Fitting a nanobody to a DUF1990 protein

A surface that mixes aromatic rings and small alanines with hydroxyls and charged groups is awkward to bind: a partner must cover the greasy parts without stranding polar atoms away from water. This was the problem posed by a site of helices, strands and loops on a DUF1990 domain-containing protein from Geobacteraceae. All structures and binding outcomes here were computed from modelled interfaces, not measured.

The target sequence: MPEPRQHDLEISCQQILLPDASVYSVQWIDLPVSAAWQASPAFLLARYFKVVRRLTLGVVSPVMTPESVQFRVAGTRLALLAFSAPRFETAESAGAVHLGISGGILVQPGECDCGMFSILAAPGDGGVRVTVRLSDYCPLLLGSRNPSRLRKLCYGLTQSFFHKVVTVRYLASLYRELTGAKPHVAVKKVQVRQGADI

The starting nanobody: QVQLVESGGGLVQAGGSLRLSCAASGFTIEGSFSWWYRQAPGKEREWVAAIYSSGSRTWYADSVKGRFTISRDNAKNTVYLQMNSLKPEDTAVYYCNVNRIGPDGDYSQYWGQGTQVTVSA

Computed backbone of the complex, before any changes:
Amino acid sequence: MPEPRQHDLEISCQQILLPDASVYSVQWIDLPVSAAWQASPAFLLARYFKVVRRLTLGVVSPVMTPESVQFRVAGTRLALLAFSAPRFETAESAGAVHLGISGGILVQPGECDCGMFSILAAPGDGGVRVTVRLSDYCPLLLGSRNPSRLRKLCYGLTQSFFHKVVTVRYLASLYRELTGAKPHVAVKKVQVRQGADI
Amino acid sequence: QVQLVESGGGLVQAGGSLRLSCAASGFTIEGSFSWWYRQAPGKEREWVAAIYSSGSRTWYADSVKGRFTISRDNAKNTVYLQMNSLKPEDTAVYYCNVNRIGPDGDYSQYWGQGTQVTVSA
Repeated sequence: MPEPRQHDLEISCQQILLPDASVYSVQWIDLPVSAAWQASPAFLLARYFKVVRRLTLGVVSPVMTPESVQFRVAGTRLALLAFSAPRFETAESAGAVHLGISGGILVQPGECDCGMFSILAAPGDGGVRVTVRLSDYCPLLLGSRNPSRLRKLCYGLTQSFFHKVVTVRYLASLYRELTGAKPHVAVKKVQVRQGADI
Repeated sequence: QVQLVESGGGLVQAGGSLRLSCAASGFTIEGSFSWWYRQAPGKEREWVAAIYSSGSRTWYADSVKGRFTISRDNAKNTVYLQMNSLKPEDTAVYYCNVNRIGPDGDYSQYWGQGTQVTVSA
């Protein structure tokens, strides 16, 4: 009879608005050494796509082409988010995949630098830290000039909340799949960069 | 048919060298992430080295840095692990893994059957 492993899983999280109206978001978990050997960048990205499909009940469909990754509305060519083709790297950590944000209807056109979505794995003596990072993202709901308090609230209740939920669920599901454990999930705020929490 | 076949294992004295090969057939290793893992008896499988599709990006476990080198030959569709300055604690079955993400986001991975490396004192 197998014995379940039980402990709290802490998911570290920071999501902030920077002065230029761009967003920085980072979340991570620590996987034990026994789970670390499966956390390749290709696996990590594929599981992120799977969670997006599952949490949206198939309404959002990740699609890869030779030149891009798009999160489309299923059955259409409407891209909610569009990214560059994945770049896989091993130089900063055990592995990383980077998607440059290039467009989609949820992205503010023309007002800031293109953002970067990254999943990183950093194996070491204590195991592997899997980090999801979003930097320099300029969401449509914050607008192009001076975002009002209402726009900030709308962004916080919609795009920001959705990203947090997707990423927390992704990291939790990753932990469950790779360890076999079903821990209670606790979100812990961290401060990696200065900015206004959202 | 899709296959990964490891070769090059064997018995070697401490301080010696071996070169492991992992030949792929039925699919191309270009555009993939390739790993070497090892598993000693009674121990969990641990990663050893990794290389990403271009061959310019490599990664090593601390226990093997400076002694092991991973490389790839896309024309021969083969991943290599050069093992120098071998120690008895390197004794294990060595496995090759190749993995990738497809156009619809599907994850594919392939494992070899492993090759035994034994390092005697």

Numbering runs sequentially along each chain, not by an antibody scheme. Each step mutated the template, meaning the best design so far. The starting nanobody could not be placed reliably on the target.

The first step put tryptophan in place of Tyr107 in the binder's CDR3 loop, where no contacts could yet be assigned. Predicted binding was weaker. The variant also lacked a dependable pose, leaving no structural explanation.

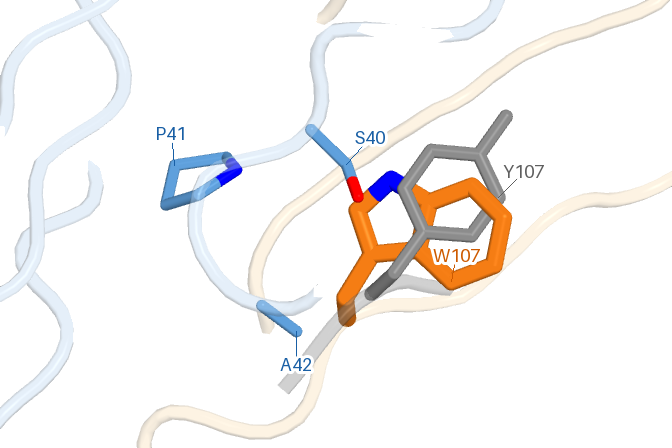
Tryptophan (orange) in place of Tyr107 (gray), with the old binder laid onto the new pose near target Ser40, Pro41 and Ala42 (blue). Dashes in these pictures mark polar contacts in a single prediction; a bond that most other predictions lack is treated as absent in the text.

Next came serine in place of Arg57 in CDR2 and glutamate in place of Ser108 in CDR3, again with no known contacts to lose. The pair came out far ahead in the prediction and became the template. A credible pose emerged, with Ser57 against target Thr90, while Glu108 made no lasting contact. Removing a long, charged side chain may have let CDR2 settle, but neither mutation was tested alone.

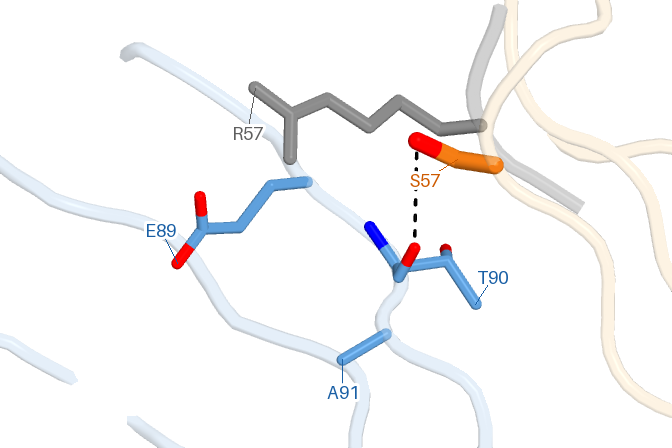
Serine in place of Arg57, beside target Glu89, Thr90 and Ala91.

The third step put arginine back in place of Ser57, which rested on target Thr90, and serine in place of CDR3's Asn99, which hydrogen-bonded to target Ser40. The modelled interface deteriorated sharply. Arg57 only grazed target Phe88 and Glu89, Ser99 lost the bond, and binder Trp59 moved from target Pro123 to Thr90 and Ala91. Arginine may have fitted poorly beside this strand, though the two effects could not be separated.

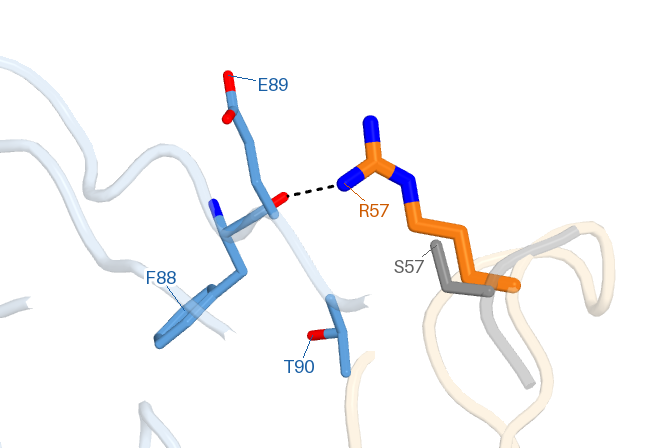
Arginine in place of Ser57 near target Phe88, Glu89 and Thr90, with the old binder laid onto the new pose.

Aspartate was then tried in place of Phe33, a CDR1 residue lying against target Pro41 and Phe88. This was predicted to strengthen binding and was carried forward. Asp33 hydrogen-bonded to target Ser40, and the pose shifted, bringing binder Tyr52 into hydrogen bonds with the backbone of target Ala36 and Ala39. These bonds probably outweighed the losses, which included one from binder Tyr37 to the backbone of target Trp37.

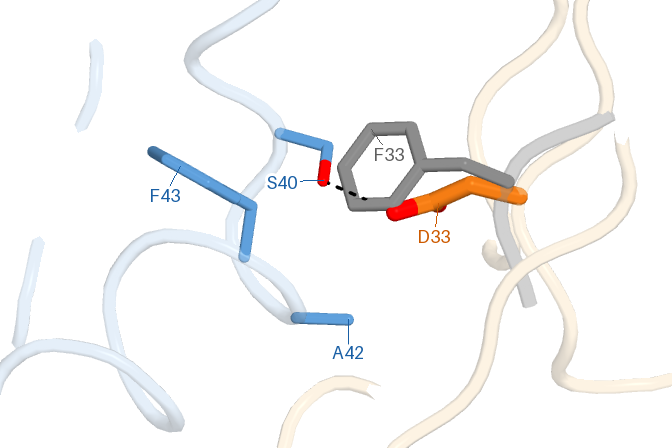
Aspartate in place of Phe33 near target Ser40, Ala42 and Phe43, with the old binder laid onto the new pose.

The fifth step placed serine at Gln109, a CDR3 position with no consistent target contact. Predicted binding was essentially unchanged, and the template stayed. Serine found no partner either, which likely explained the indifference.

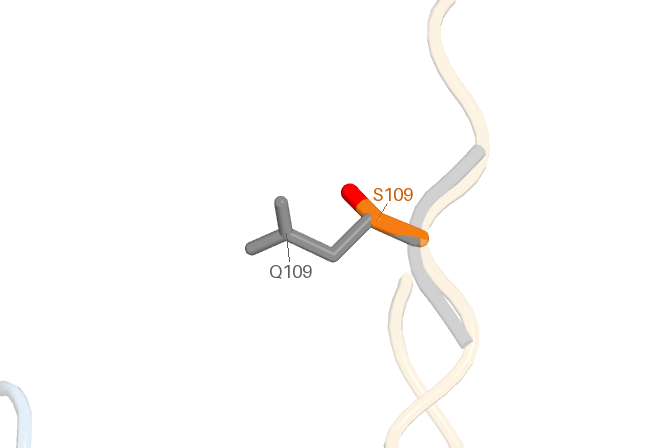
Serine in place of Gln109, with no target residue close enough to draw.

Serine in place of Asp33 was then combined with leucine in place of Tyr52 in CDR2. The aspartate had bonded to target Ser40, while the tyrosine made its backbone bonds and covered target Ala39, Ser40 and Pro41. The variant fell far behind in the prediction. Ser33 scarcely reached target Ser40, and Leu52 kept some packing but had no hydroxyl for the backbone bonds. Loss of this polar network was the likely cause, with each mutation's share unknown.

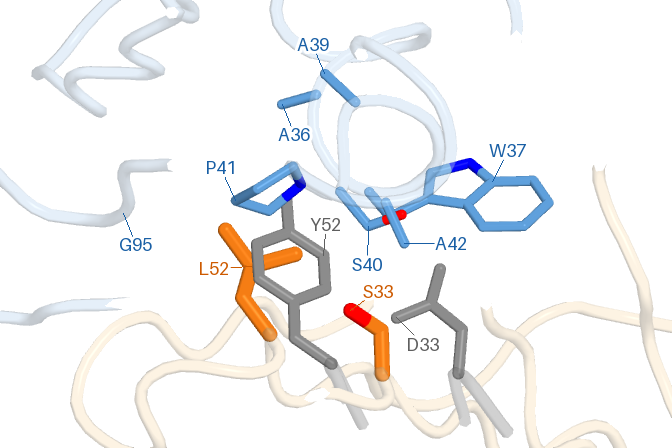
Leucine in place of Tyr52 and serine in place of Asp33, near target Ala36, Trp37, Ala39, Ser40 and Pro41.

The seventh step tried leucine in place of Ser57, which now only brushed target Glu92. The prediction hardly moved, so serine remained. Leu57 lay against target Ser93, Ala94 and Pro123, suggesting that there was room for a larger side chain but little reward for filling it.

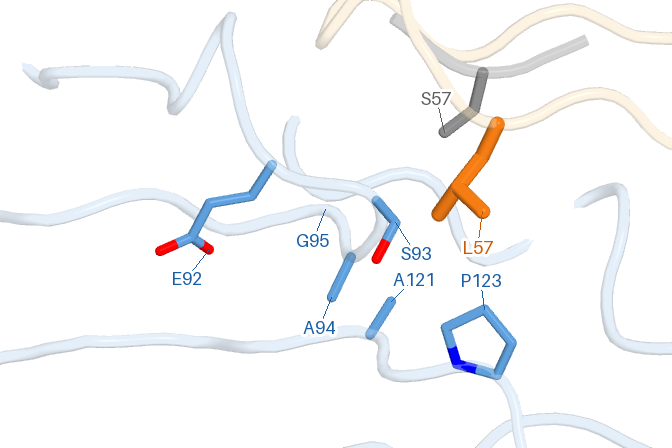
Leucine in place of Ser57, near target Glu92, Ser93, Ala94 and Pro123.

In CDR3, asparagine went in place of Asp106, which formed a salt bridge with target Arg53, and phenylalanine in place of Tyr107, which covered target Ala42, Phe43 and Ala46. Together they were predicted to impair binding. Phe107 kept the same partners, while Asn106 held target Arg53 through a hydrogen bond. Losing the charge pairing was a plausible cost, although the missing tyrosine hydroxyl could also have mattered.

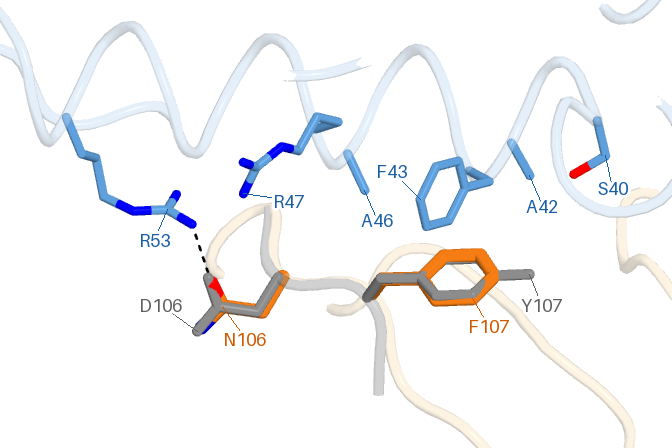
Phenylalanine in place of Tyr107 and asparagine in place of Asp106, near target Ala42, Phe43, Ala46 and Arg53.

The ninth step put aspartate in place of Gly105, a CDR3 residue in glancing contact with target Ala46, Phe49, Arg53 and Met64. Predicted binding was much weaker, and the binder no longer had a reliable pose. Despite the nearby arginine, this patch was mostly hydrophobic, so burying a carboxylate there was probably costly. The side chain may also have crowded the loop.

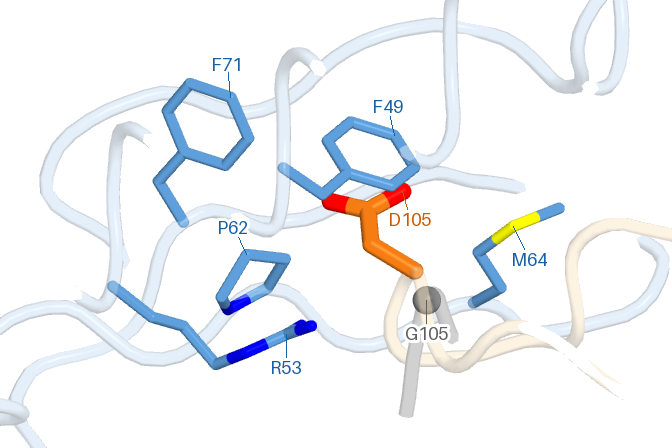
Aspartate in place of Gly105, with the variant laid onto the template's pose near target Phe49, Arg53, Pro62 and Met64.

Serine in place of Asn99 then returned on its own, in a template where the asparagine no longer had a stable target contact. The modelled interface improved, and this design became the template. Ser99 made no steady contact either, but binder Tyr52 traded its backbone bond with target Ala39 for one with target Trp37, and binder Ala50 left that tryptophan. Any benefit seemed indirect, and the contacts did not clearly explain it. A mutation from a losing pair could evidently help in another setting.

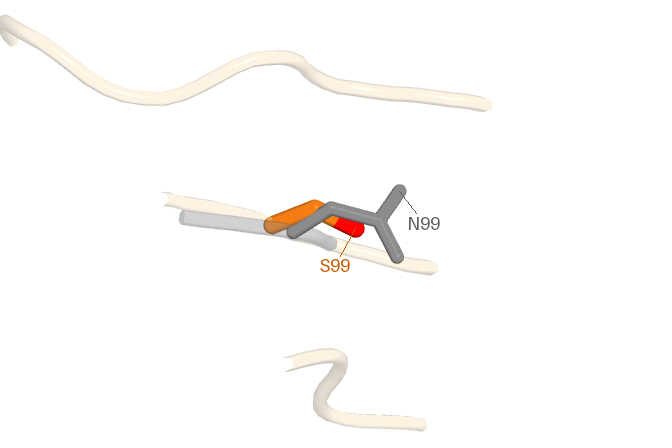
Serine in place of Asn99, with no target residue near enough to show.

The eleventh step put asparagine in place of Ser56, a CDR2 residue that just reached target Thr90. The variant drew level in the prediction and was not kept. Asn56 had no persistent contact, so the original touch had probably contributed little.

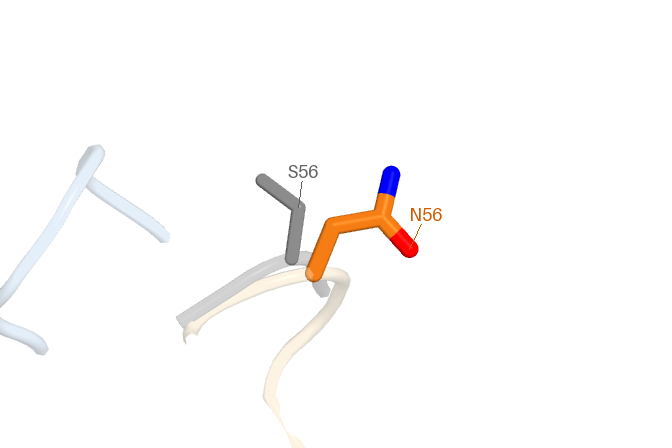
Asparagine in place of Ser56, with no target residue within drawing range.

Next, threonine went in place of Asp33, still bonded to target Ser40, and alanine in place of Ser57, now hydrogen-bonded to the backbone of target Ala94. The pair was predicted to weaken binding greatly. No trustworthy pose remained from which to read contacts. Short, branched threonine may have been a poor substitute for the carboxylate, and alanine lacked a hydroxyl, but the blame could not be divided.

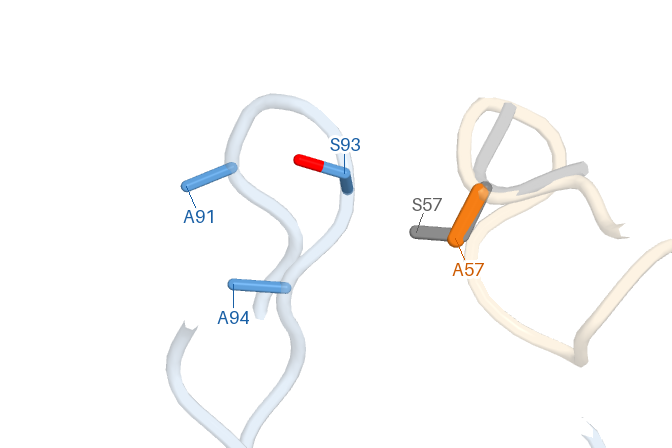
Alanine in place of Ser57, with the variant laid onto the template's pose near target Ala91, Ser93 and Ala94.

The thirteenth step tried tyrosine in place of Gly105, which lightly touched target Ala46, Phe49 and Pro62. It came out behind in the prediction. The ring settled against target Phe49, Pro62 and Met64, but binder Pro103 lost its main-chain bond with target Met64, and the backbone of binder Asp104 lost its bond to target Arg53. The added bulk apparently pushed the loop off bonds worth more than the new packing.

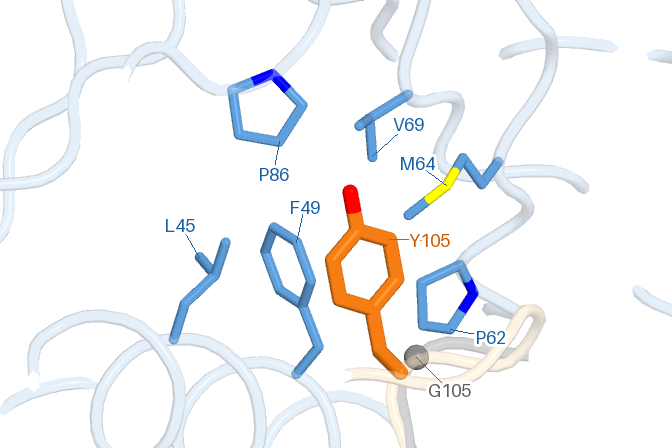
Tyrosine in place of Gly105, near target Leu45, Phe49, Pro62 and Met64.

Alanine in place of Gly105, with those same light contacts, was then paired with aspartate in place of Ser54, a CDR2 residue resting on target Phe88. Predicted binding held about steady, and the template was retained. Ala105 nestled against target Phe49 and Pro62, and Asp54 hydrogen-bonded to target Thr90, while binder Ser57 lost its bond to target Ala94. A methyl group seemed to fit at position 105, although opposing effects might have cancelled.

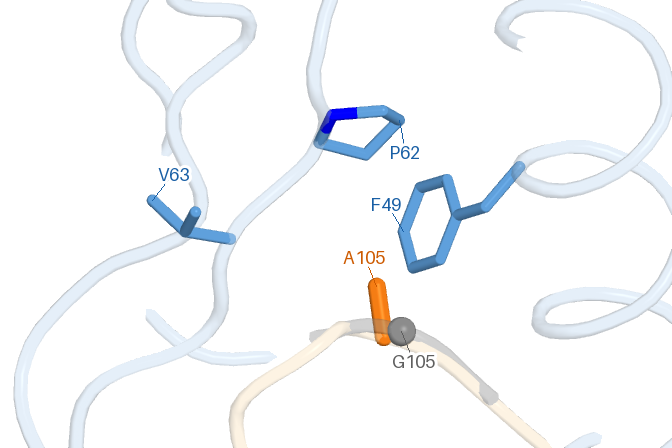
Alanine in place of Gly105, beside target Phe49, Pro62 and Val63.

The fifteenth step put glycine in place of Asp104, whose backbone bonded to target Arg53. This made no real difference to the prediction and was not adopted. Gly104 kept the bond, presumably because a main-chain interaction did not need the acidic side chain.

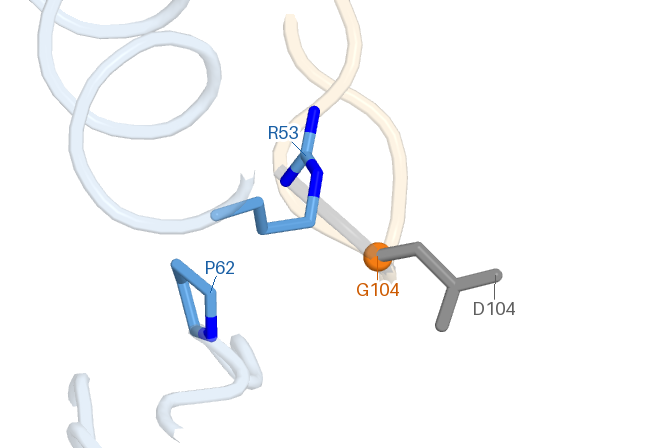
Glycine in place of Asp104, near target Arg53 and Pro62.

Tyrosine was then placed at both Asp33, the partner of target Ser40, and Trp59, a CDR2 residue lying against target Ala36, Trp37 and Val128. The modelled interface deteriorated severely. In a shifted pose, Tyr33 met target Ala42 and Phe88, and Tyr59 met target Thr90 and Ala91. Binder Tyr52 lost its backbone bonds, and binder Trp35 left target Trp37, where binder Tyr37 and Arg45 moved in. Either mutation could have unseated the earlier arrangement.

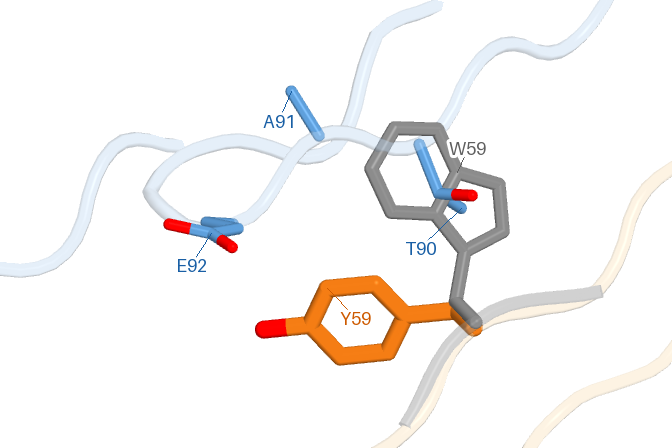
Tyrosine in place of Trp59 near target Thr90, Ala91 and Glu92, with the old binder laid onto the new pose.

The best design overall was the template from the tenth step, with aspartate in place of Phe33, serine in place of both Arg57 and Asn99, and glutamate in place of Ser108. Its interface was confidently modelled, and its predicted binding was far stronger than the starting nanobody's.

Its sequence: QVQLVESGGGLVQAGGSLRLSCAASGFTIEGSDSWWYRQAPGKEREWVAAIYSSGSSTWYADSVKGRFTISRDNAKNTVYLQMNSLKPEDTAVYYCNVSRIGPDGDYEQYWGQGTQVTVSA

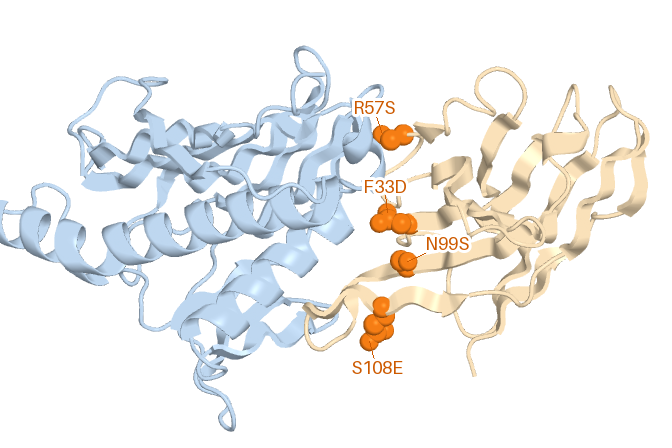
The whole final complex, with the target pale blue, the binder pale orange and the side chains that differ from the start as orange spheres.

The predictions favored a binder that met target residues 36 to 41 with hydrogen bonds surrounded by aromatic packing. On the binder, that meant aspartate at 33 for target Ser40, tyrosine at 52 for the backbone of target Ala36 and Trp37, and tryptophans at 35, 47 and 59 around target Trp37. Replacing Asp33, Tyr52 or Trp59 was strongly disfavored, though only ever in paired mutations. Binder position 57 accepted serine or leucine, whereas designs with arginine there fared poorly, and serine was preferred at 99 in the shifted pose without a steady contact of its own.

In CDR3, the predictions favored hydrophobic Ile101 and aromatic Tyr107 against the target helix around Ala42, with the loop's backbone close enough to bond to target Met64 and Arg53. Binder position 105 was best kept small and uncharged, as glycine or perhaps alanine, and an acid at 106 was probably useful. Binder positions 56, 104 and 109 tolerated the mutations tried. The things to avoid were charge on the hydrophobic patch by target Phe49 and bulk that gained packing at the expense of backbone hydrogen bonds.